# Mutations in a minibinder against the nitrite reductase (NADH) small subunit

Target, the nitrite reductase (NADH) small subunit: MENNWIAIGHIDDIPLRGARCVKTPQGKIAVFRTAENEVFAIEDHCPHKGGPLSQGIVHGKAVTCPLHNWVISLESGKALGADEGAVATIDIRNEAGALSIRLTHQMMAAAE

Starting minibinder, 90 residues: GVSLRDAEEALELLEKLKEIFKREGEIFHEWRIRQLIKLIRLLKKGKLKLKDAEIGLSAAEMLKEQIKDPGRRKVIAMAEDIFREFEASQ

Folding the sequences together gives this model.
């Protein structure tokens, strides 16, 4: 478990209702900070046509994708409303502002 | 609440800024401006909800974080103030 966590910076680097994009060997991860100072990490790849969710608009615990306005839950990665699809969620932890995400063994093996 | 005059002034300036970003190829800035315009029009119709204002604040905050030009930032701040004033009136 400890081997799978990577440091991605500090929560202060992400504006409230904003996001950052983190590049990994298997793709981009969007890291979001809500108005309530919660953090979520999901694939930066909208389930519809791969729009960059990190460029979307954060509201509540959701993000609206800029390509076709799909709304994605930050908690589950699932499209909300009438849309269908999901993106992977990534475990994230906040230790006194220091943020880390957990890559799966499959993701770590691909990077090697 | 938010005055109709303030909303109309913001819309005129946002429409101009939208066209500037379109010409510059700034597709995400243009999209965010279009969201601001849509939401202020809902506000003028008395149909804006608190969840909508949060969307507007998020879009404005992202634009302000990325745009350095003082004149463009001032237009975005007008939109941001409209949504904050709306929230305060609820």
């Amino acid at each position: 478990m400890e081997n799978n966590w990577i440091a991605i910076g500090h929560i202060d680097d992400i504006p409230l209702r904003g996001a950052r994009c983190v590049k990994t060997p298997q793709g981009k991860i969007a890291v979001f900070r809500t108005a309530e100072n919660e953090v979520f990490a999901i694939e930066d790849h909208c389930p519809h046509k791969g729009g960059p969710l990190s460029q979307g608009i954060v509201h509540g615990k959701a993000v609206t994708c800029p390509l076709h306005n799909w709304v994605i839950s930050l908690e589950s990665g699932k499209a909300l409303g009438a849309d269908e699809g999901a993106v992977a969620t990534i475990d994230i932890r906040n230790e006194a502002g220091a943020l880390s995400i957990r890559l799966t063994h499959q993701m770590m093996a691909a990077a090697e | 609440g938010v005055s109709l005059r303030d909303a109309e002034e913001a819309l005129e300036l946002l429409e101009k800024l939208k066209e500037i970003f379109k010409r510059e190829g700034e597709i995400f800035h243009e999209w965010r401006i279009r969201q601001l315009i849509k939401l202020i029009r809902l506000l003028k119709k008395g149909k804006l909800k608190l969840k909508d204002a949060e969307i507007g604040l998020s879009a404005a905050e992202m634009l302000k974080e990325q745009i350095k030009d003082p004149g463009r930032r001032k237009v975005i701040a007008m939109a941001e103030d409209i949504f904050r004033e709306f929230e305060a009136s609820q």

The site centered on target residues Q55 to G60, flanked by P15 and R17 and by T64 to N69. From binder helix 2, F28 and W31 lay against target P66 and its neighbors, while R32 hydrogen-bonded to target Q55. Binder helix 3 covered target R17 and H59, and both helices met target I57.

All structures and binding effects described here were computed rather than measured. Each variant was built on and compared with the best design so far, called the template.

## 1. A59M and E61W

Together, A59M and E61W reduced predicted binding, and the starting design remained the template. Binder A59 had rested against target I57, and binder E61 had formed a salt bridge with target R17. The variant could not be placed reliably. Crowding by methionine and loss of the charge pair were both plausible causes.

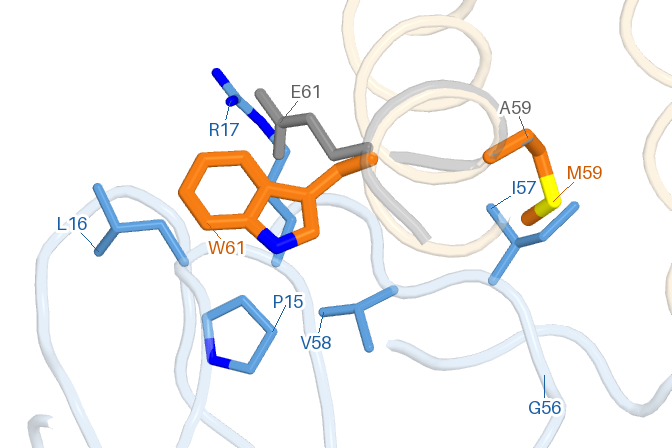
A59M and E61W laid onto the earlier design's pose, with old side chains gray, new ones orange and target residues, including R17 and I57, blue. Here and below, any dashes link polar atoms that lie close in one sampled model; the text follows the consensus of the predictions, so the two can differ.

## 2. Q35H

Q35H improved predicted binding and was carried forward. Like glutamine, the histidine in helix 2 lay against target I57. Elsewhere, binder S58 gained contact with target V58, and binder Q66 gained a hydrogen bond to target Q55. A flat, polar ring may have seated the helices better around target I57.

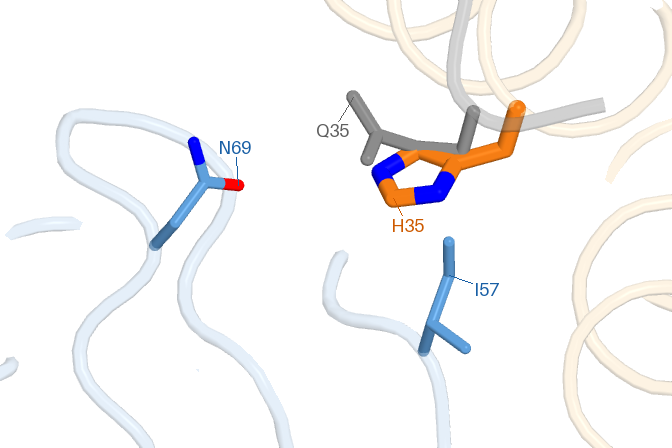
Binder Q35H beside target I57 and N69.

## 3. L57K

With L57K, predicted binding was greatly reduced, so leucine stayed. This helix 3 residue had leaned on target R17, and the lysine variant had no dependable binding mode. Leucine can cover the nonpolar stem of an arginine, whereas lysine probably brought a repelling positive charge.

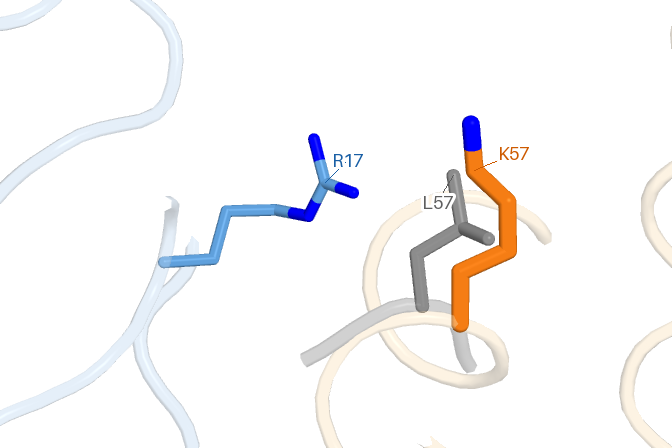
Binder L57K next to target R17.

## 4. H35F

H35F was inferior by the score and was dropped. Binder H35 had contacted target I57, but with phenylalanine the position of the binder became uncertain. The site may prefer a side chain with polar atoms, which both glutamine and histidine offered, to a larger hydrocarbon ring.

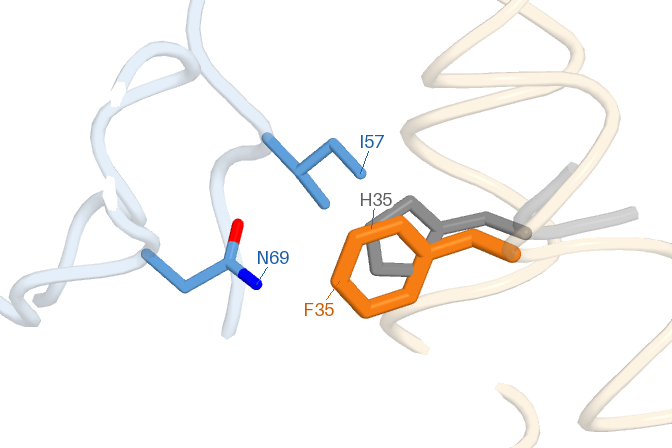
Binder H35F with target I57 and N69.

## 5. E54D and Q66R

The helix 3 pair E54D and Q66R greatly improved predicted binding, and both entered the template. Binder D54 kept the glutamate's contact with target H59 and its hydrogen bond to the target G60 backbone, and added a salt bridge to target R17. Binder R66 hydrogen-bonded to target Q55, as glutamine had.

Binder E87 also paired with target R17, binder S58 reached target I57, and binder M62 shifted from target G18 to Q55. Placing carboxylates around the target arginine was a likely source of the gain, although neither mutation was tested alone.

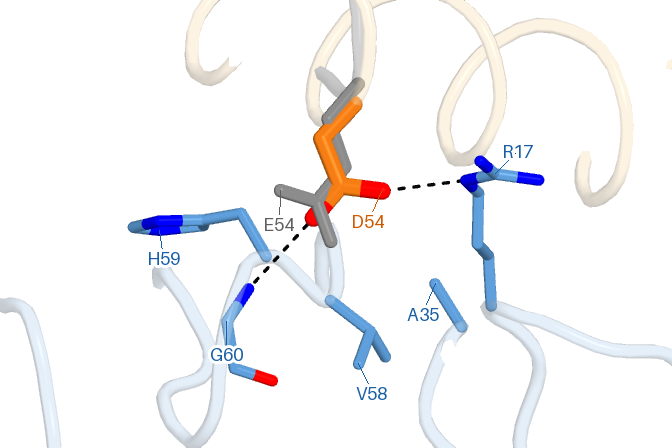
Binder E54D among target R17, H59 and G60.

## 6. R32I and E65D

Combining R32I with E65D sharply reduced predicted binding, and neither was kept. Binder R32 had hydrogen-bonded to both the backbone and side chain of target Q55. Binder E65 had touched target P15 and formed a salt bridge with target R20. No trustworthy arrangement emerged for the variant. Isoleucine cannot supply those hydrogen bonds, and aspartate may have been too short for the bridge, so either could have been responsible.

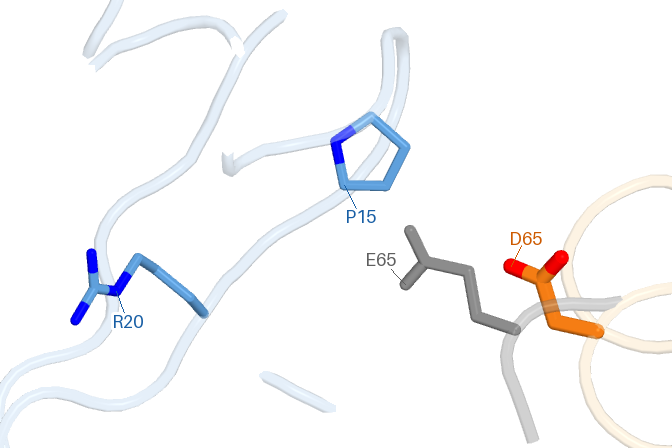
Binder E65D near target P15 and R20.

## 7. L17I, M62R and R66K

The variant carrying L17I, M62R and R66K was inferior by the score and was set aside. Binder position 17, in helix 1, had no lasting target contact in either form. Where methionine had met target Q55, binder R62 lay against target P15 and G18 and hydrogen-bonded to the backbone of target L16 and R17. Binder K66 only grazed target Q55, losing the arginine's hydrogen bond.

Binder E61 traded target P15 for a salt bridge with target R17, and binder S58 lost its packing against target I57 and V58. The new polar contacts apparently did not repay the losses at the center of the site.

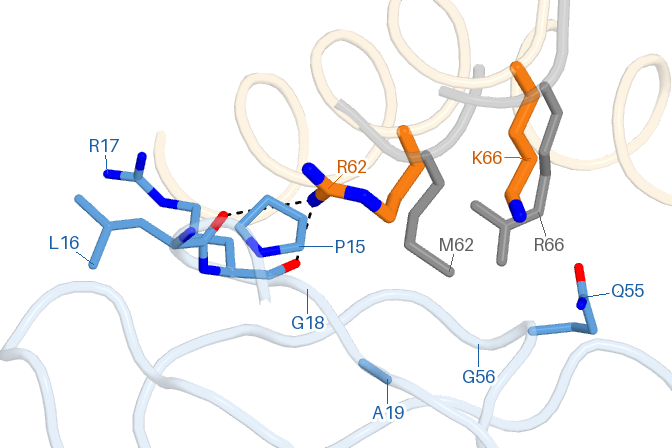
Binder M62R and R66K with target P15, L16, R17, G18 and Q55.

## 8. K51D

K51D reduced predicted binding, and the template kept lysine. Neither residue at this helix 3 position held a steady target contact. Binder D54 gained a backbone hydrogen bond to target R17, while binder S58 lost its bond to the target R17 backbone and its packing against target I57 and V58. Any effect was therefore probably indirect.

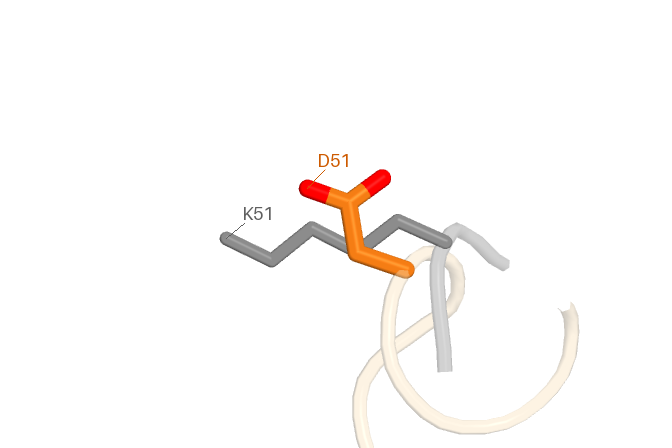
Binder K51D, with no target residue close enough to draw.

## 9. L42K

Predicted binding was essentially unchanged by L42K, which was not adopted. This helix 2 position did not engage the target as leucine or lysine, which may explain why the added charge was tolerated.

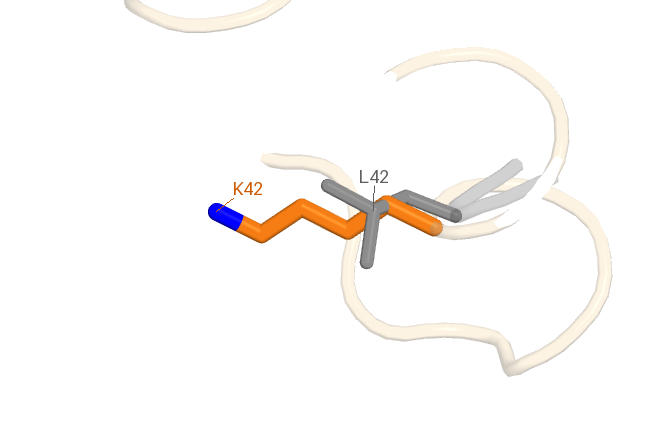
Binder L42K, with no target residue in drawing range.

## 10. F28L, I55A and E65Q

F28L, I55A and E65Q together left predicted binding about the same, and the template stood. Binder L28 kept target Q55 and P66 but no longer reached P52 or L67. Binder A55 kept target H59 and lost I57, while binder Q65 stayed on target P15 without the salt bridge to R20. A new hydrogen bond from binder H35 to target N69 may have compensated, or the lost contacts may have mattered little.

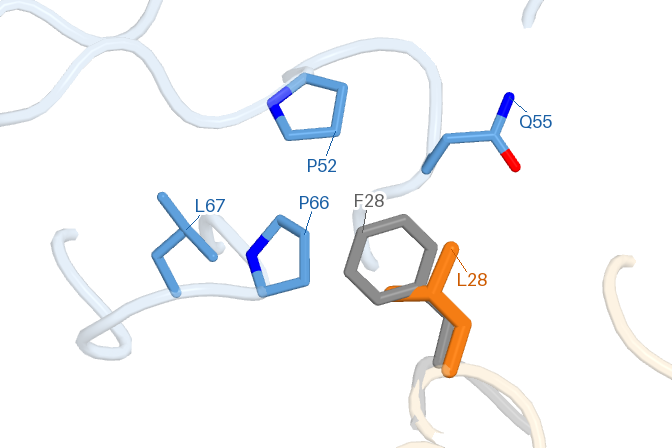
Binder F28L beside target P52, Q55, P66 and L67.

## 11. E65W and R66N

With E65W and R66N, predicted binding was roughly unchanged, and neither was retained. Binder W65 gave up the salt bridge to target R20 and spread over target D13, I14 and P15. The shorter binder N66 lost target Q55. Binder M62 moved from target Q55 to P15 and G18, binder S58 left target I57, and binder E87 lost its bridge to target R17. The broad indole surface may have offset these losses.

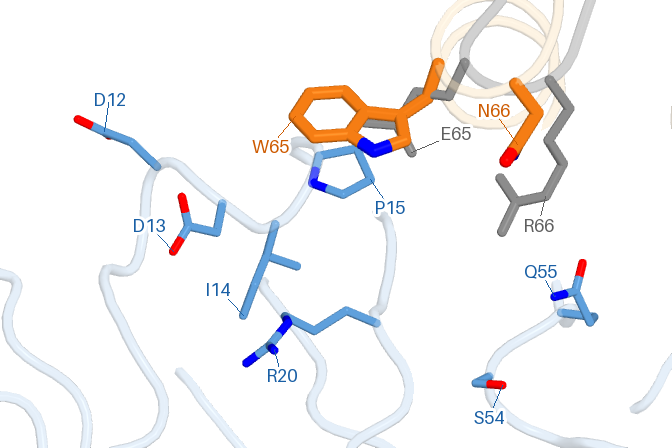
Binder E65W and R66N with target D13, I14, P15, R20 and Q55.

## 12. V2P, M62A and A79V

The combination of V2P, M62A and A79V was superior by the score and became the template. M62A removed a contact with target Q55. Binder positions 2, in a loop, and 79, in helix 4, had no persistent target contact before or after. The contacts did not explain the gain, and no single mutation could be credited.

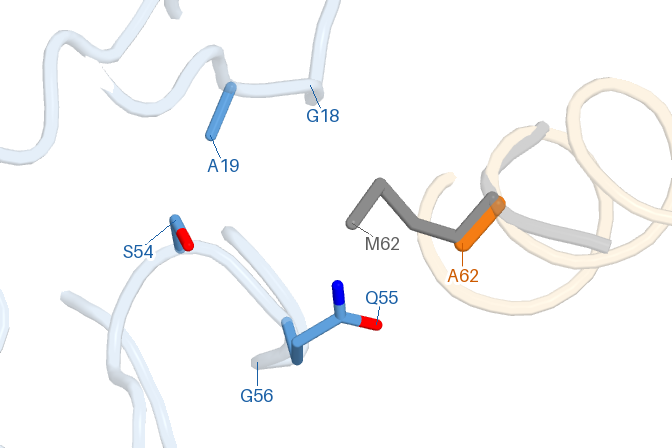
Binder M62A near target G18, A19, S54, Q55 and G56.

## 13. K51D and I82V

Pairing K51D with I82V reduced predicted binding, so both were discarded. Neither binder position touched the target consistently, before or after. The smaller valine in helix 4 might have loosened the binder's own packing, but the interface offered no explanation.

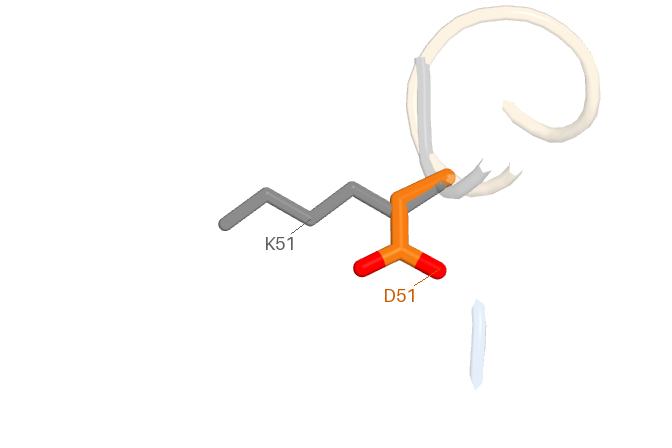
Binder K51D in the variant with I82V, with no target residue near enough to show.

## 14. K51D and K74A

K51D with K74A was inferior by the score and was not carried forward. Binder position 74, in helix 4, stayed clear of the target, as did position 51. Losing both lysines made the binder more negative, but no direct contact accounted for the result.

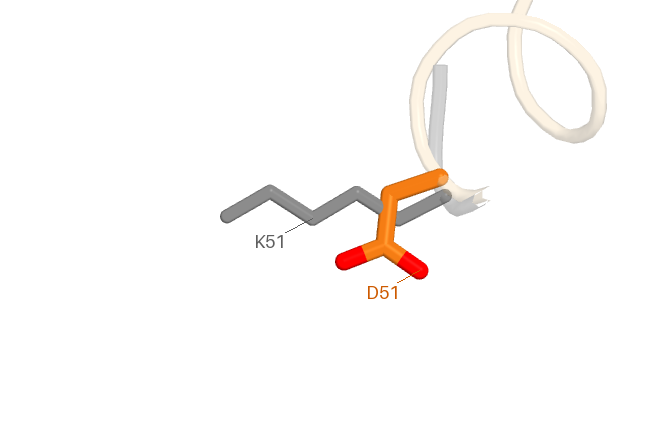
Binder K51D in the variant with K74A, with no target residue in range.

## 15. H35Q and I55A

H35Q and I55A left predicted binding practically unchanged, and the template was retained. Binder Q35 still met target I57 but lacked the histidine's hydrogen bond to target N69. Binder A55 again kept target H59 and lost I57. A large side chain at binder position 55 thus seemed dispensable, and the earlier advantage of histidine did not show in this combination.

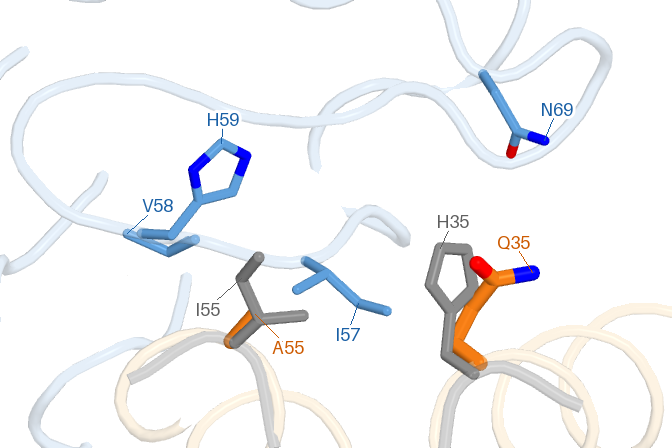
Binder H35Q and I55A with target I57, V58, H59 and N69.

## 16. F28Y and E87Q

Predicted binding was greatly reduced by F28Y and E87Q, and both were rejected. Binder Y28 kept target P52, Q55 and P66 but lost L67. Neutral binder Q87 lost the salt bridge to target R17, while binder D54 gained packing against that arginine. The L67 contact and the E87 bridge had each been lost before without a net penalty. The cost may therefore have come from a hydroxyl in a largely nonpolar patch, though the mutations were not separated.

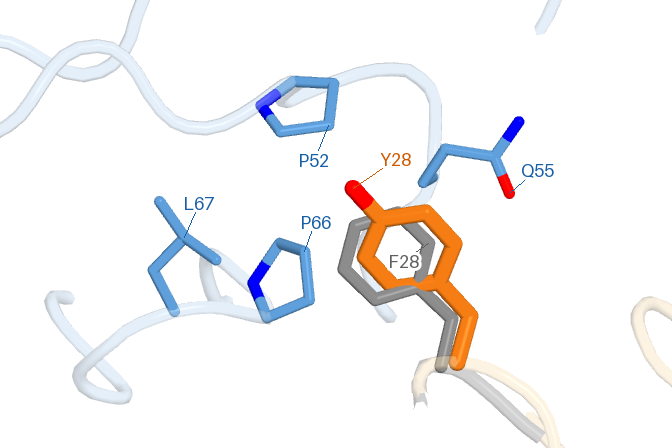
Binder F28Y among target P52, Q55, P66 and L67.

## 17. D54F

D54F was far inferior by the score, and aspartate stayed. Binder D54 had formed a salt bridge with target R17 and a hydrogen bond to the target G60 backbone. The variant could not be positioned with confidence. A bulky ring can make neither interaction, which suggested that this spot needed a carboxylate.

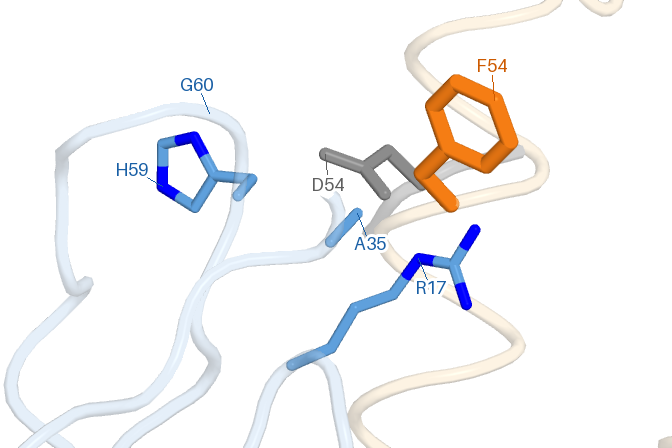
Binder D54F near target R17, A35, H59 and G60.

## 18. K51D

Alone on the current template, K51D left predicted binding about unchanged and was not adopted. Again, neither side chain engaged the target. Its penalty in variant 8 may have depended on that template, and the accompanying mutations may have contributed in variants 13 and 14.

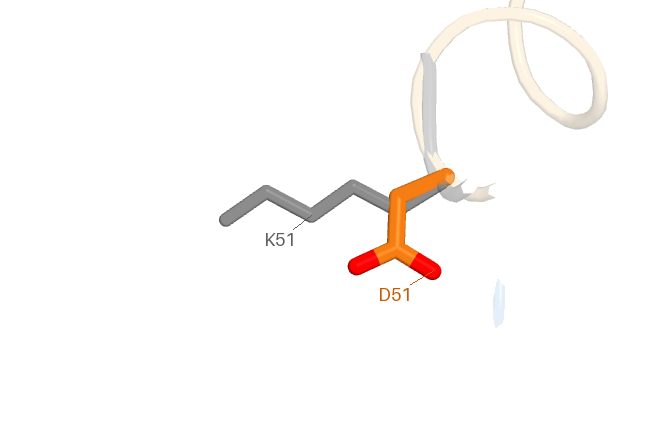
Binder K51D as a single mutation, with no target residue close enough to appear.

## The best design and what the target favored

Variant 12 was the best overall: GPSLRDAEEALELLEKLKEIFKREGEIFHEWRIRHLIKLIRLLKKGKLKLKDADIGLSAAEALKERIKDPGRRKVIAMVEDIFREFEASQ

It carried V2P, Q35H, E54D, M62A, Q66R and A79V. Its predicted binding was greatly improved over the start, and its interface was modelled with confidence.

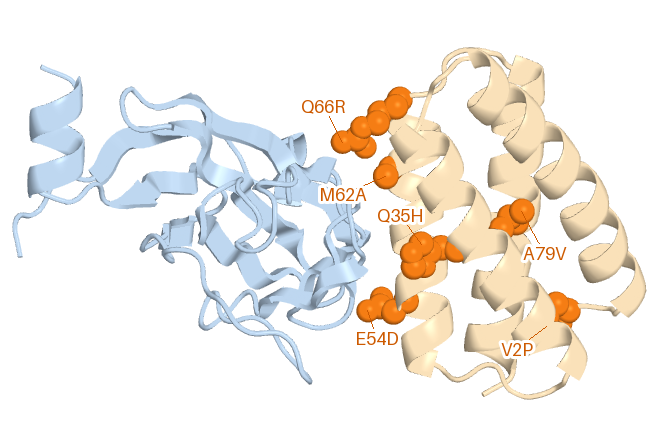
The whole final complex, with the target pale blue, the binder pale orange and side chains that differ from the start as orange spheres.

The predictions favored a nonpolar center edged with hydrogen bonds. Binder F28 and W31 covered the patch around target P66, while binder W31, H35, S58 and A59 surrounded target I57. Binder W31 and H35 also bonded to target N69, binder S58 to the backbone of target R17 and V58, and binder R32 and R66 to target Q55. W31 and S58 were never mutated, so their importance was inferred from contacts alone. Target R17 was best served by carboxylates at binder positions 54 and 87, with leucine at 57.

In the combinations tried, the binder tolerated leucine at 28, alanine at 55 and 62, and glutamine or tryptophan at 65. The predictions disfavored lysine at binder position 57 and phenylalanine at 35 or 54. On the weaker evidence of paired mutations, they also argued against tyrosine at 28, added bulk at 59 and 61, and giving up the arginine at 32.